Scientist: The target is a flavin reductase like domain-containing protein from Alphaproteobacteria.

Target sequence: MSRVAMAVSVVTTDGGAGRDGMAVTAMSPVSADGERPTLLVCLKASSRPAPLIHANGVFCVNVLAEDQARFSEHFSGRNGGRAEDWFALGQWSRLHSGAPALDAALVNFDCALTHSGTIGTHHVIIGSVLALRSAPGRPLFYVNRGYGRIAD

Starting minibinder sequence: RDYTEVSLEDDDGEKLKEFFKKVMYRLISYYLEKYGDKYSSEEKKEKIEEILSYDDELLEEILEEILQ

Modelled complex:
């Protein structure tokens, strides 16, 4: 099946269709040695950002650092809160696409949408990386019933 | 955080490709360190290098199977 990194991320978008974001745990490189770096993200069936990503044509994958579990909980989609309240947590920049890039995240993959679709209970989002920002540190990993660093 | 940032405009996108591979190598290495107890250090390296050798032909196969 697809190869995915299990690091916890928040996928964000902004543009003419609006701003939104959602926590994800399935991200994978698809083409690292091709013409342009390409990655894939799977969103849960209850994803509300997918229509906005389709309309905006951009998204950012914000790989969370090990001390950023609060962002994963905040963007999990279970909160049901207002969009403006969601981005009040944290500091946000824009790299190339205009999608919100979480400051202090371990990695920001700033992408243009190239393909999207639905398979079973998941939305599949594929994008070409336009800009990439990374810092040292350890990623946040999801453990079956909670977040944590397994070795801790 | 001490960020390093590159974009598609740096060296006609070549720096972006190199940095993408470096960052993905790091992320996958952390994953295999946490979940890859069965693999030797050399096997982990080989598996990461295999994943990072994927190119546009693999993307086309995925698109045909998943998104049409």
């Amino acid at each position: 099946m697809s190869r995915v990194a299990m690091a916890v991320s928040v996928v964000t978008t902004d543009g003419g269709a609006g701003r939104d974001g959602m926590a994800v745990t399935a991200m994978s490189p698809v083409s690292a040695d091709g013409e342009r770096p390409t990655l894939l993200v799977c969103l849960k069936a209850s994803s509300r950002p997918a229509p906005l990503i389709h309309a905006n044509g951009v998204f950012c994958v914000n790989v969370l650092a090990e001390d950023q579990a609060r962002f994963s909980e905040h963007f999990s989609g279970r909160n049901g809160g207002r969009a403006e309240d969601w981005f009040a947590l944290g500091q946000w920049s824009r790299l190339h696409s205009g999608a919100p890039a979480l400051d202090a995240a371990l990695v920001n993959f700033d992408c243009a949408l190239t393909h999207s679709g639905t398979i079973g209970t998941h939305h599949v989002i594929i994008g070409s990386v336009l800009a990439l920002r990374s810092a040292p540190g350890r990623p946040l990993f999801y453990v079956n019933r909670g977040y944590g660093r397994i070795a801790d | 955080r001490d960020y390093t940032e590159v974009s598609l405009e740096d060296d006609d996108g070549e720096k972006l490709k190199e940095f993408f591979k470096k960052v993905m190598y790091r992320l996958i290495s952390y994953y295999l360190e946490k979940y890859g107890d069965k693999y030797s250090s050399e096997e982990k390296k080989e598996k990461i290098e295999e994943i990072l050798s994927y190119d546009d032909e693999l993307l086309e196969e995925i698109l045909e199977e998943i998104l049409q």

All structures and binding outcomes here are computed, not measured.

What happens in the first trial, Ser7 to Glu? The serine sits in the binder's strand, against target Ala131.

Colleague: The variant is predicted to bind far worse, so Ser7 stays. Glu7 only grazes target Leu130, and binder Leu27 and Leu59 lose contact with target Pro139 and Ile126, respectively. A long, charged side chain may fit poorly here and shift the whole binder.

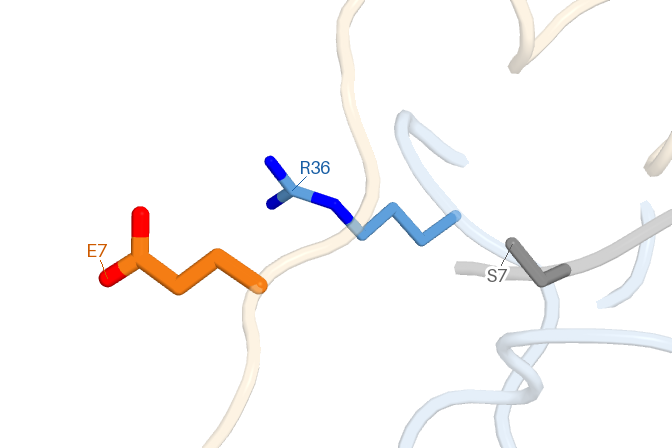
Ser7 to Glu near target Arg36, with the old binder laid onto the new pose, the old side chain gray, the new one orange and the target blue. Throughout, dashed lines are the polar contacts of just the one model drawn; the description keeps to bonds found in a majority of the models.

Scientist: What about Phe19 to Leu with Val23 to Thr, in the binder's first helix? Phe19 touches target Leu132 and Ser134, while Val23 touches Val107, Phe109 and Leu132.

Colleague: The pair is predicted to be tolerated, but brings no gain and is not kept. Leu19 retains its partners, while Thr23 trades target Leu132 for a hydrogen bond to Ser134, which may offset the lost hydrophobic contact.

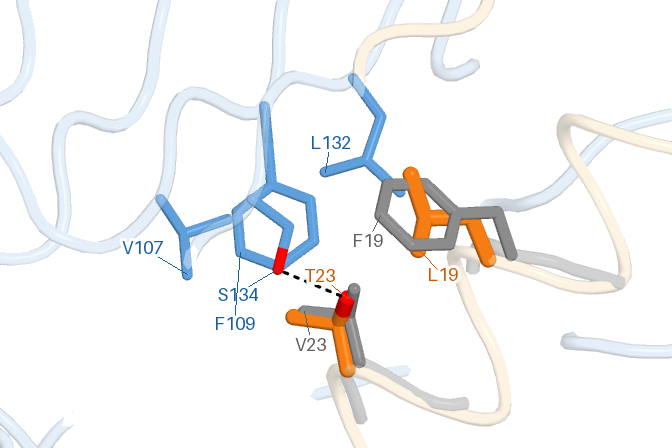
Phe19 to Leu and Val23 to Thr, with target Val107, Phe109, Leu132 and Ser134.

Scientist: And Val6 to Leu with Glu9 to Gln? The strand's Val6 pairs its backbone with target Leu132, and Glu9, in a loop, brushes target His96.

Colleague: That comes out behind in the prediction and is dropped. The backbone bond survives, but Gln9 has no stable partner, and binder Leu16 loses target Val129, Leu130 and Ala131. Either edit could be loosening that hydrophobic patch.

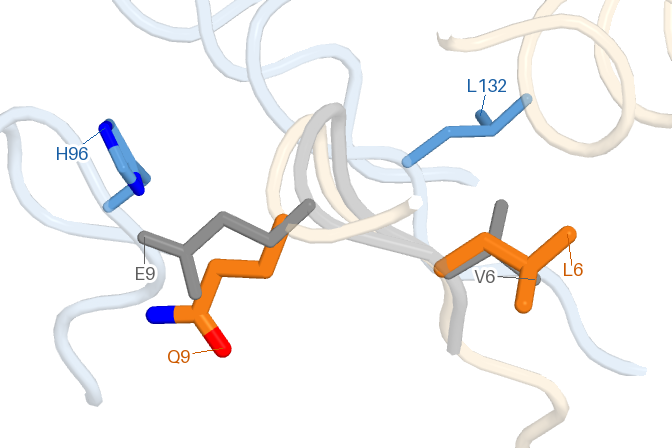
Val6 to Leu and Glu9 to Gln, with target His96 and Leu132.

Scientist: Glu65, in the binder's third helix, has no lasting target contact. How does Glu65 to Asp fare?

Colleague: It is about level by the score, so Glu65 remains. Asp65 finds no partner either, which is probably why shortening this acidic side chain matters little.

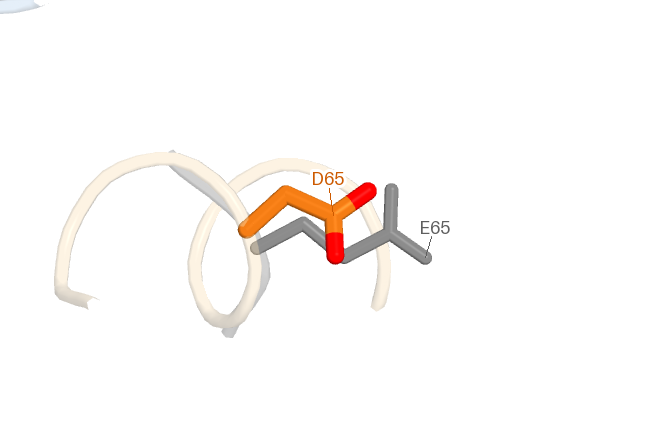
Glu65 to Asp, with no target residue near enough to draw.

Scientist: Next are Lys34 to Arg in the first helix and Leu58 to Phe in the third. Lys34 lies against target Phe141, near the similarly charged Arg138, and Leu58 just reaches target Val30.

Colleague: Together they are predicted to bind better, giving the best design so far, and both carry forward. Arg34 touches target Phe141 and Ile150, while Phe58 settles onto Val30 as binder Leu59 and Ile62 leave it. The broad, flat groups may cover these nonpolar surfaces better, though neither edit can be credited alone.

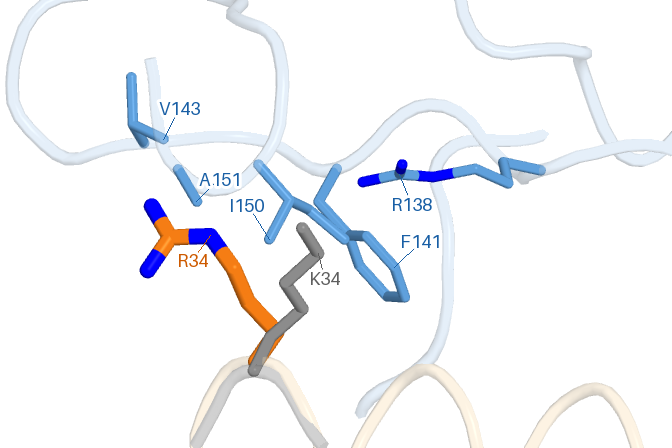
Lys34 to Arg, with target Arg138, Phe141 and Ile150.

Scientist: In that design, the first helix's Tyr35 rests on target Phe141. What does Tyr35 to Asn do?

Colleague: Predicted binding is essentially unchanged, and Tyr35 stays. Asn35 instead touches target Val4 and Ala5, hydrogen bonding to the Ala5 backbone. Those contacts may compensate for the missing ring.

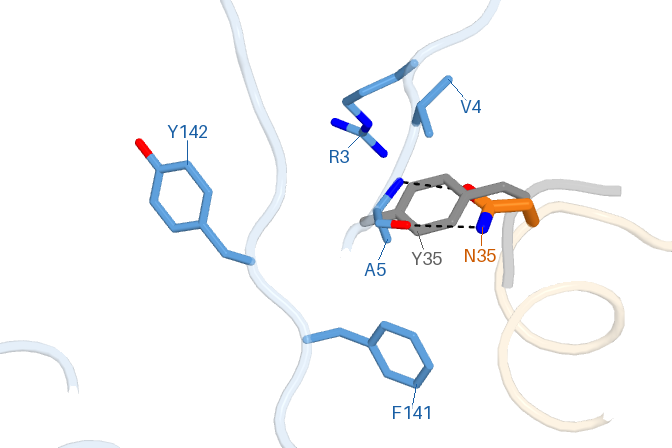
Tyr35 to Asn, with target Val4, Ala5 and Phe141.

Scientist: How about Tyr3 to Ile, in the binder's opening loop? The tyrosine hydrogen bonds to the backbones of target Ala104 and Ala105 and lies against Ala104, Arg133, Ser134 and Ala135.

Colleague: The edit is predicted to be tolerated, without displacing the best design so far. Ile3 keeps only target Arg133 and Ala135, while binder Arg26 gains a hydrogen bond to the target's Gly137 backbone. The tyrosine's hydrogen bonds therefore seem replaceable.

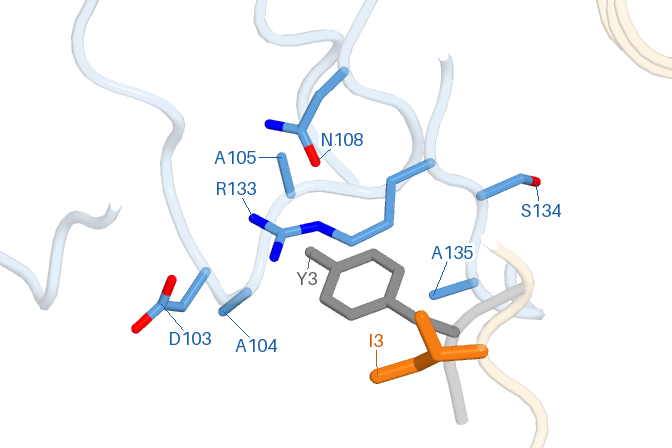
Tyr3 to Ile, with target Ala104, Ala105, Arg133 and Ala135.

Scientist: And Arg1 to Tyr with Val23 to Met? At the binder's tip, Arg1 forms a salt bridge with target Asp67, bonds to the Ala104 backbone and touches Ala104 and Ala135. Val23 meets target Val107 and Phe109.

Colleague: This pair is far inferior by the score and is discarded. Tyr1 merely touches target Ala104, Met23 keeps the valine's partners, and binder Tyr3 and Phe19 lose target Ser134. The missing salt bridge, crowding by methionine, or both could be responsible.

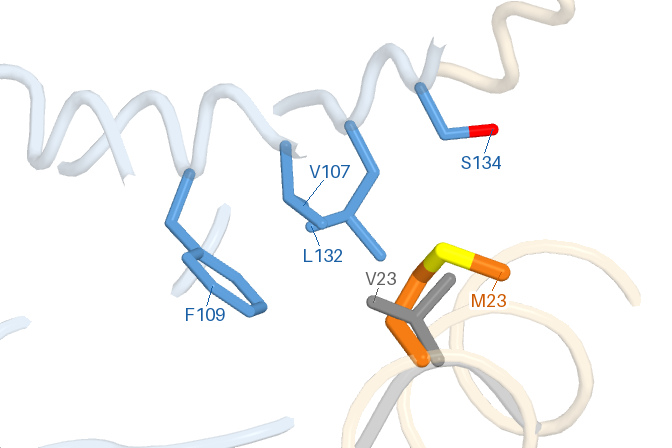
Val23 to Met, with target Val107, Phe109, Leu132 and Ser134.

Scientist: What of Arg1 to Val with Phe20 to Lys? Arg1 has those same contacts, and the first helix's Phe20 sits among target Pro29, Ala32, Pro37, Phe109, Val129 and Leu132.

Colleague: They are predicted to be severely damaging, and neither is kept. The binder cannot be placed reliably, so its new contacts are unknown. Burying a charge in that hydrophobic pocket is a plausible cause, although losing Arg1 may contribute.

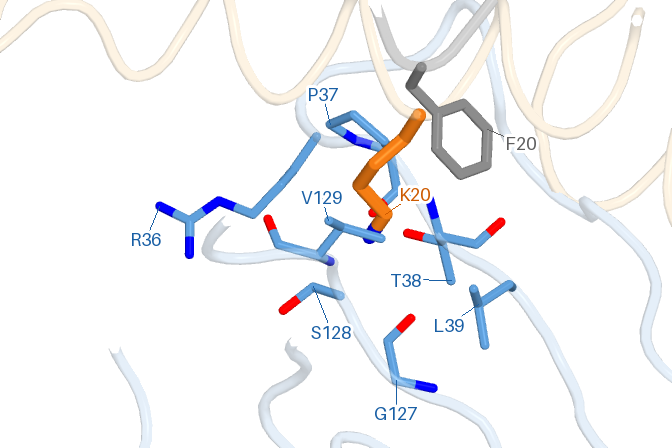
Phe20 to Lys, with the variant laid onto the earlier design's pose, near target Pro37, Leu39 and Val129.

Scientist: Further along that helix, Tyr30 bonds to the target's Gly137 backbone and touches Arg138, Pro139 and Phe141. What follows from Tyr30 to Glu?

Colleague: The prediction is roughly a tie, so Tyr30 is retained. Glu30 still touches target Pro139 and Phe141 and forms a salt bridge with Arg138. Charge pairing may make up for the lost aromatic surface.

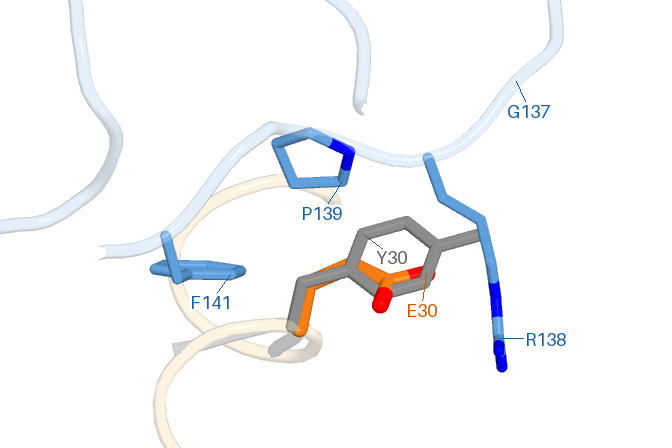
Tyr30 to Glu, with target Gly137, Arg138, Pro139 and Phe141.

Scientist: Then comes Lys21 to Phe with Leu59 to His. The first helix's Lys21 touches target Ala32 and forms a salt bridge with Asp33, while the third helix's Leu59 touches target Ser31 and Thr38.

Colleague: That variant is predicted to bind worse and is set aside. Phe21 has no consistent partner, His59 moves to target Val30, and binder Tyr54 loses its backbone bond to target Ala32. Removing the salt bridge or adding a polar ring may unsettle this region.

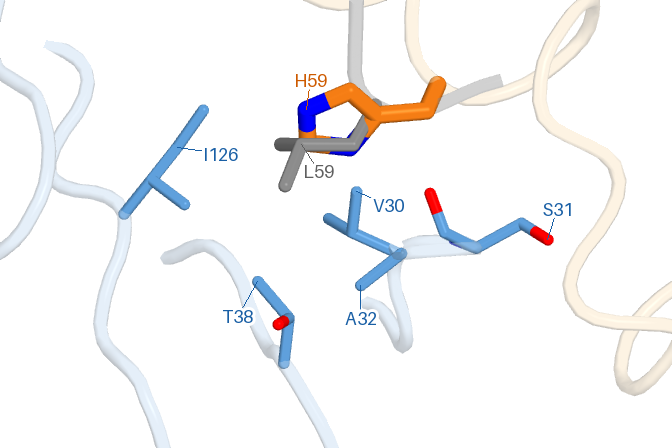
Leu59 to His, with target Val30, Ser31, Ala32 and Thr38.

Scientist: In the binder's closing loop, Ile66 contacts target Gly117, Ile119 and Val124. How does Ile66 to Met do?

Colleague: It comes out ahead in the prediction and joins Arg34 and Phe58 in the best design so far. Met66 gives up target Val124, keeps Gly117 and Ile119, and adds His115, Ser116 and Ile126. Its longer, unbranched side chain probably lies more easily along these target strands.

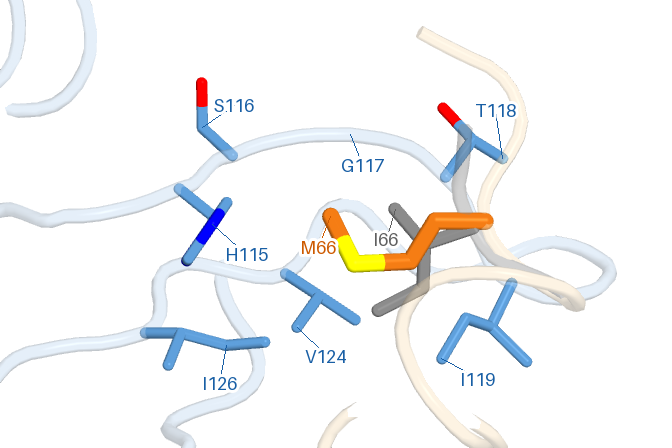
Ile66 to Met, with target His115, Ser116, Gly117, Ile119 and Ile126.

Scientist: What about Leu27 to Met with Leu59 to Val? In the first helix, Leu27 meets target Met6, Val63, Val107 and Phe109. Leu59 now touches target Thr38 and Ile126.

Colleague: Predicted binding is much worse, so both leucines stay. Binder Met27 holds only target Val63 and Phe109, and Val59 has no lasting contact. Both replacements are hydrophobic, which suggests that shape and reach matter at one or both sites.

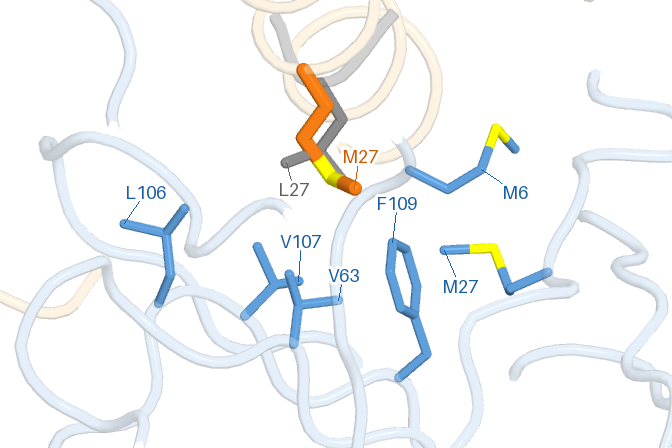
Leu27 to Met, with target Met6, Val63, Val107 and Phe109.

Scientist: And Leu8 to Gln, just after the binder's strand? Leu8 leans on target Leu130 and pairs with its backbone.

Colleague: It is inferior by the score and is not adopted. Gln8 keeps both interactions and even adds a hydrogen bond to target His96, so the local contacts don't explain the result. Perhaps that bond fails to repay the cost of stripping water from the amide.

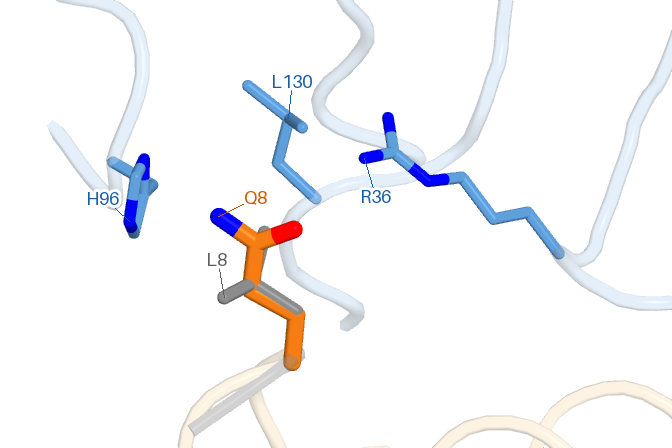
Leu8 to Gln, with target Arg36, His96 and Leu130.

Scientist: Tyr31, in the binder's first helix, touches target Ala5 and Phe141. What happens with Tyr31 to Met?

Colleague: The variant falls far behind in the prediction, so Tyr31 stays. Met31 touches target Ala7 and Phe141, but binder Tyr35 loses target Phe141 and its bond to the Tyr142 backbone. Since replacing Tyr35 is tolerated in an earlier trial, the ring at position 31 probably matters in itself.

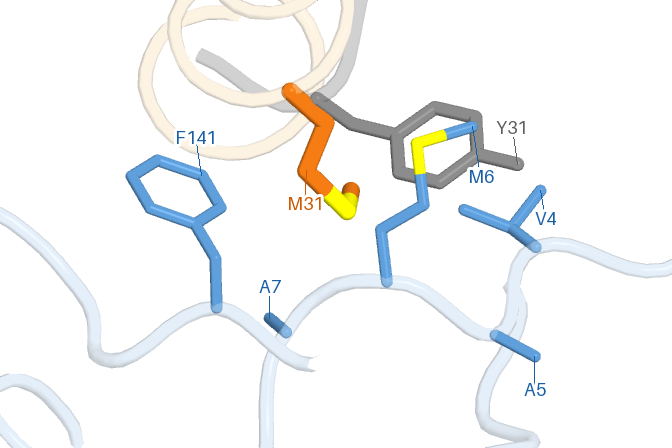
Tyr31 to Met, with target Ala5, Ala7 and Phe141.

Scientist: How about Arg1 to Lys with Glu65 to Ala? Arg1 now forms a salt bridge with target Asp103, and Glu65 skims target Thr118 and Ile119.

Colleague: The combination is predicted to be damaging and is left out. Lys1 has no stable contact, Ala65 only brushes target Thr118, and binder Tyr3 loses its bond to target Ala105. Lysine may not replace arginine's forked head despite sharing its charge, but the edits' effects cannot be separated.

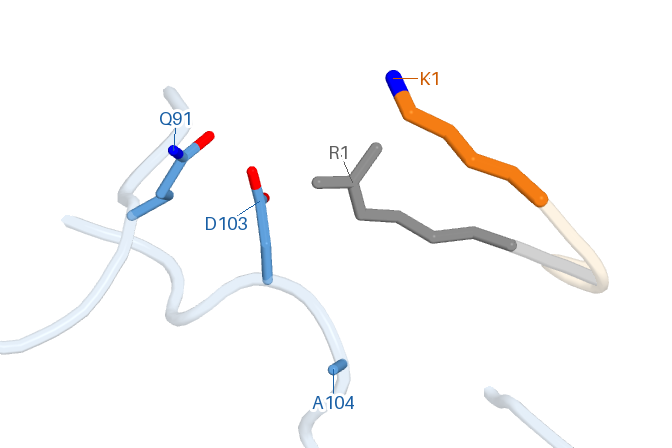
Arg1 to Lys, with target Gln91, Asp103 and Ala104.

Scientist: And Phe19 to Leu with Arg34 to Leu? Phe19 touches target Leu132 and Ser134, and Arg34 rests on target Phe141.

Colleague: This variant is predicted to bind worse, so neither edit is kept. Leu19 retains only target Leu132, while Leu34 still meets Phe141. The earlier tolerance of Leu19 hints that position 34 is responsible, but that trial includes Thr23 and starts from a different design.

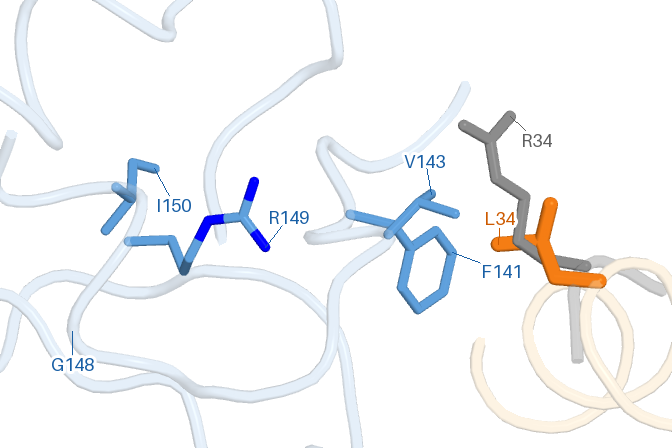
Arg34 to Leu, with target Phe141, Val143 and Ile150.

Scientist: Which design is best overall?

Colleague: The one carrying Lys34 to Arg, Leu58 to Phe and Ile66 to Met. It is predicted to bind far better than the start, with a confidently modelled interface.

Final sequence: RDYTEVSLEDDDGEKLKEFFKKVMYRLISYYLERYGDKYSSEEKKEKIEEILSYDDEFLEEILEEMLQ

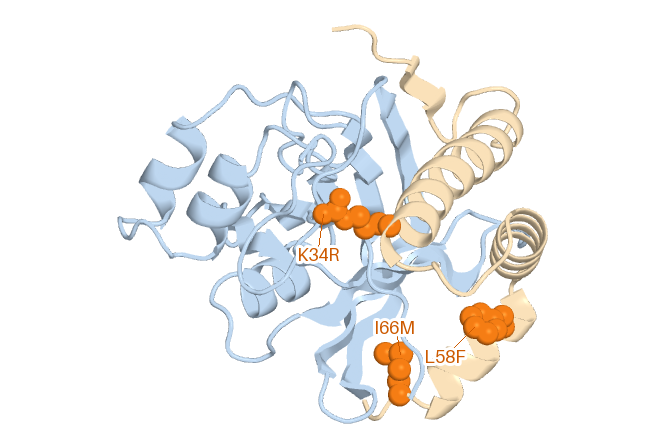
The final complex, with the target pale blue, the binder pale orange and the side chains that differ from the start as orange spheres.

Scientist: So what does this target want from a binder?

Colleague: The predictions favor backbone pairing between binder residues 4, 6 and 8 and target Ser134, Leu132 and Leu130, with a small serine at 7 and a nonpolar leucine at 8. Alongside, binder Leu16, Phe20, Val23, Met24 and Leu27 cover the hydrophobic surface around target Phe109 and Leu132.

They also favor aromatic Tyr31 against target Phe141 and flexible Met66 along target His115 through Ile119. Arg34 and Phe58, on target Phe141 and Val30, are favored as a pair. Binder Arg1 and Lys21 supply salt bridges to target aspartates, while positions 3, 30, 35 and 65 each accept an alternative.

The predictions argue against Glu7, Gln8 and Met31 in the binder. Less certainly, because the edits come in pairs, they discourage burying a charge at 20, removing those salt bridges, or reshaping the leucines at 27 and 59.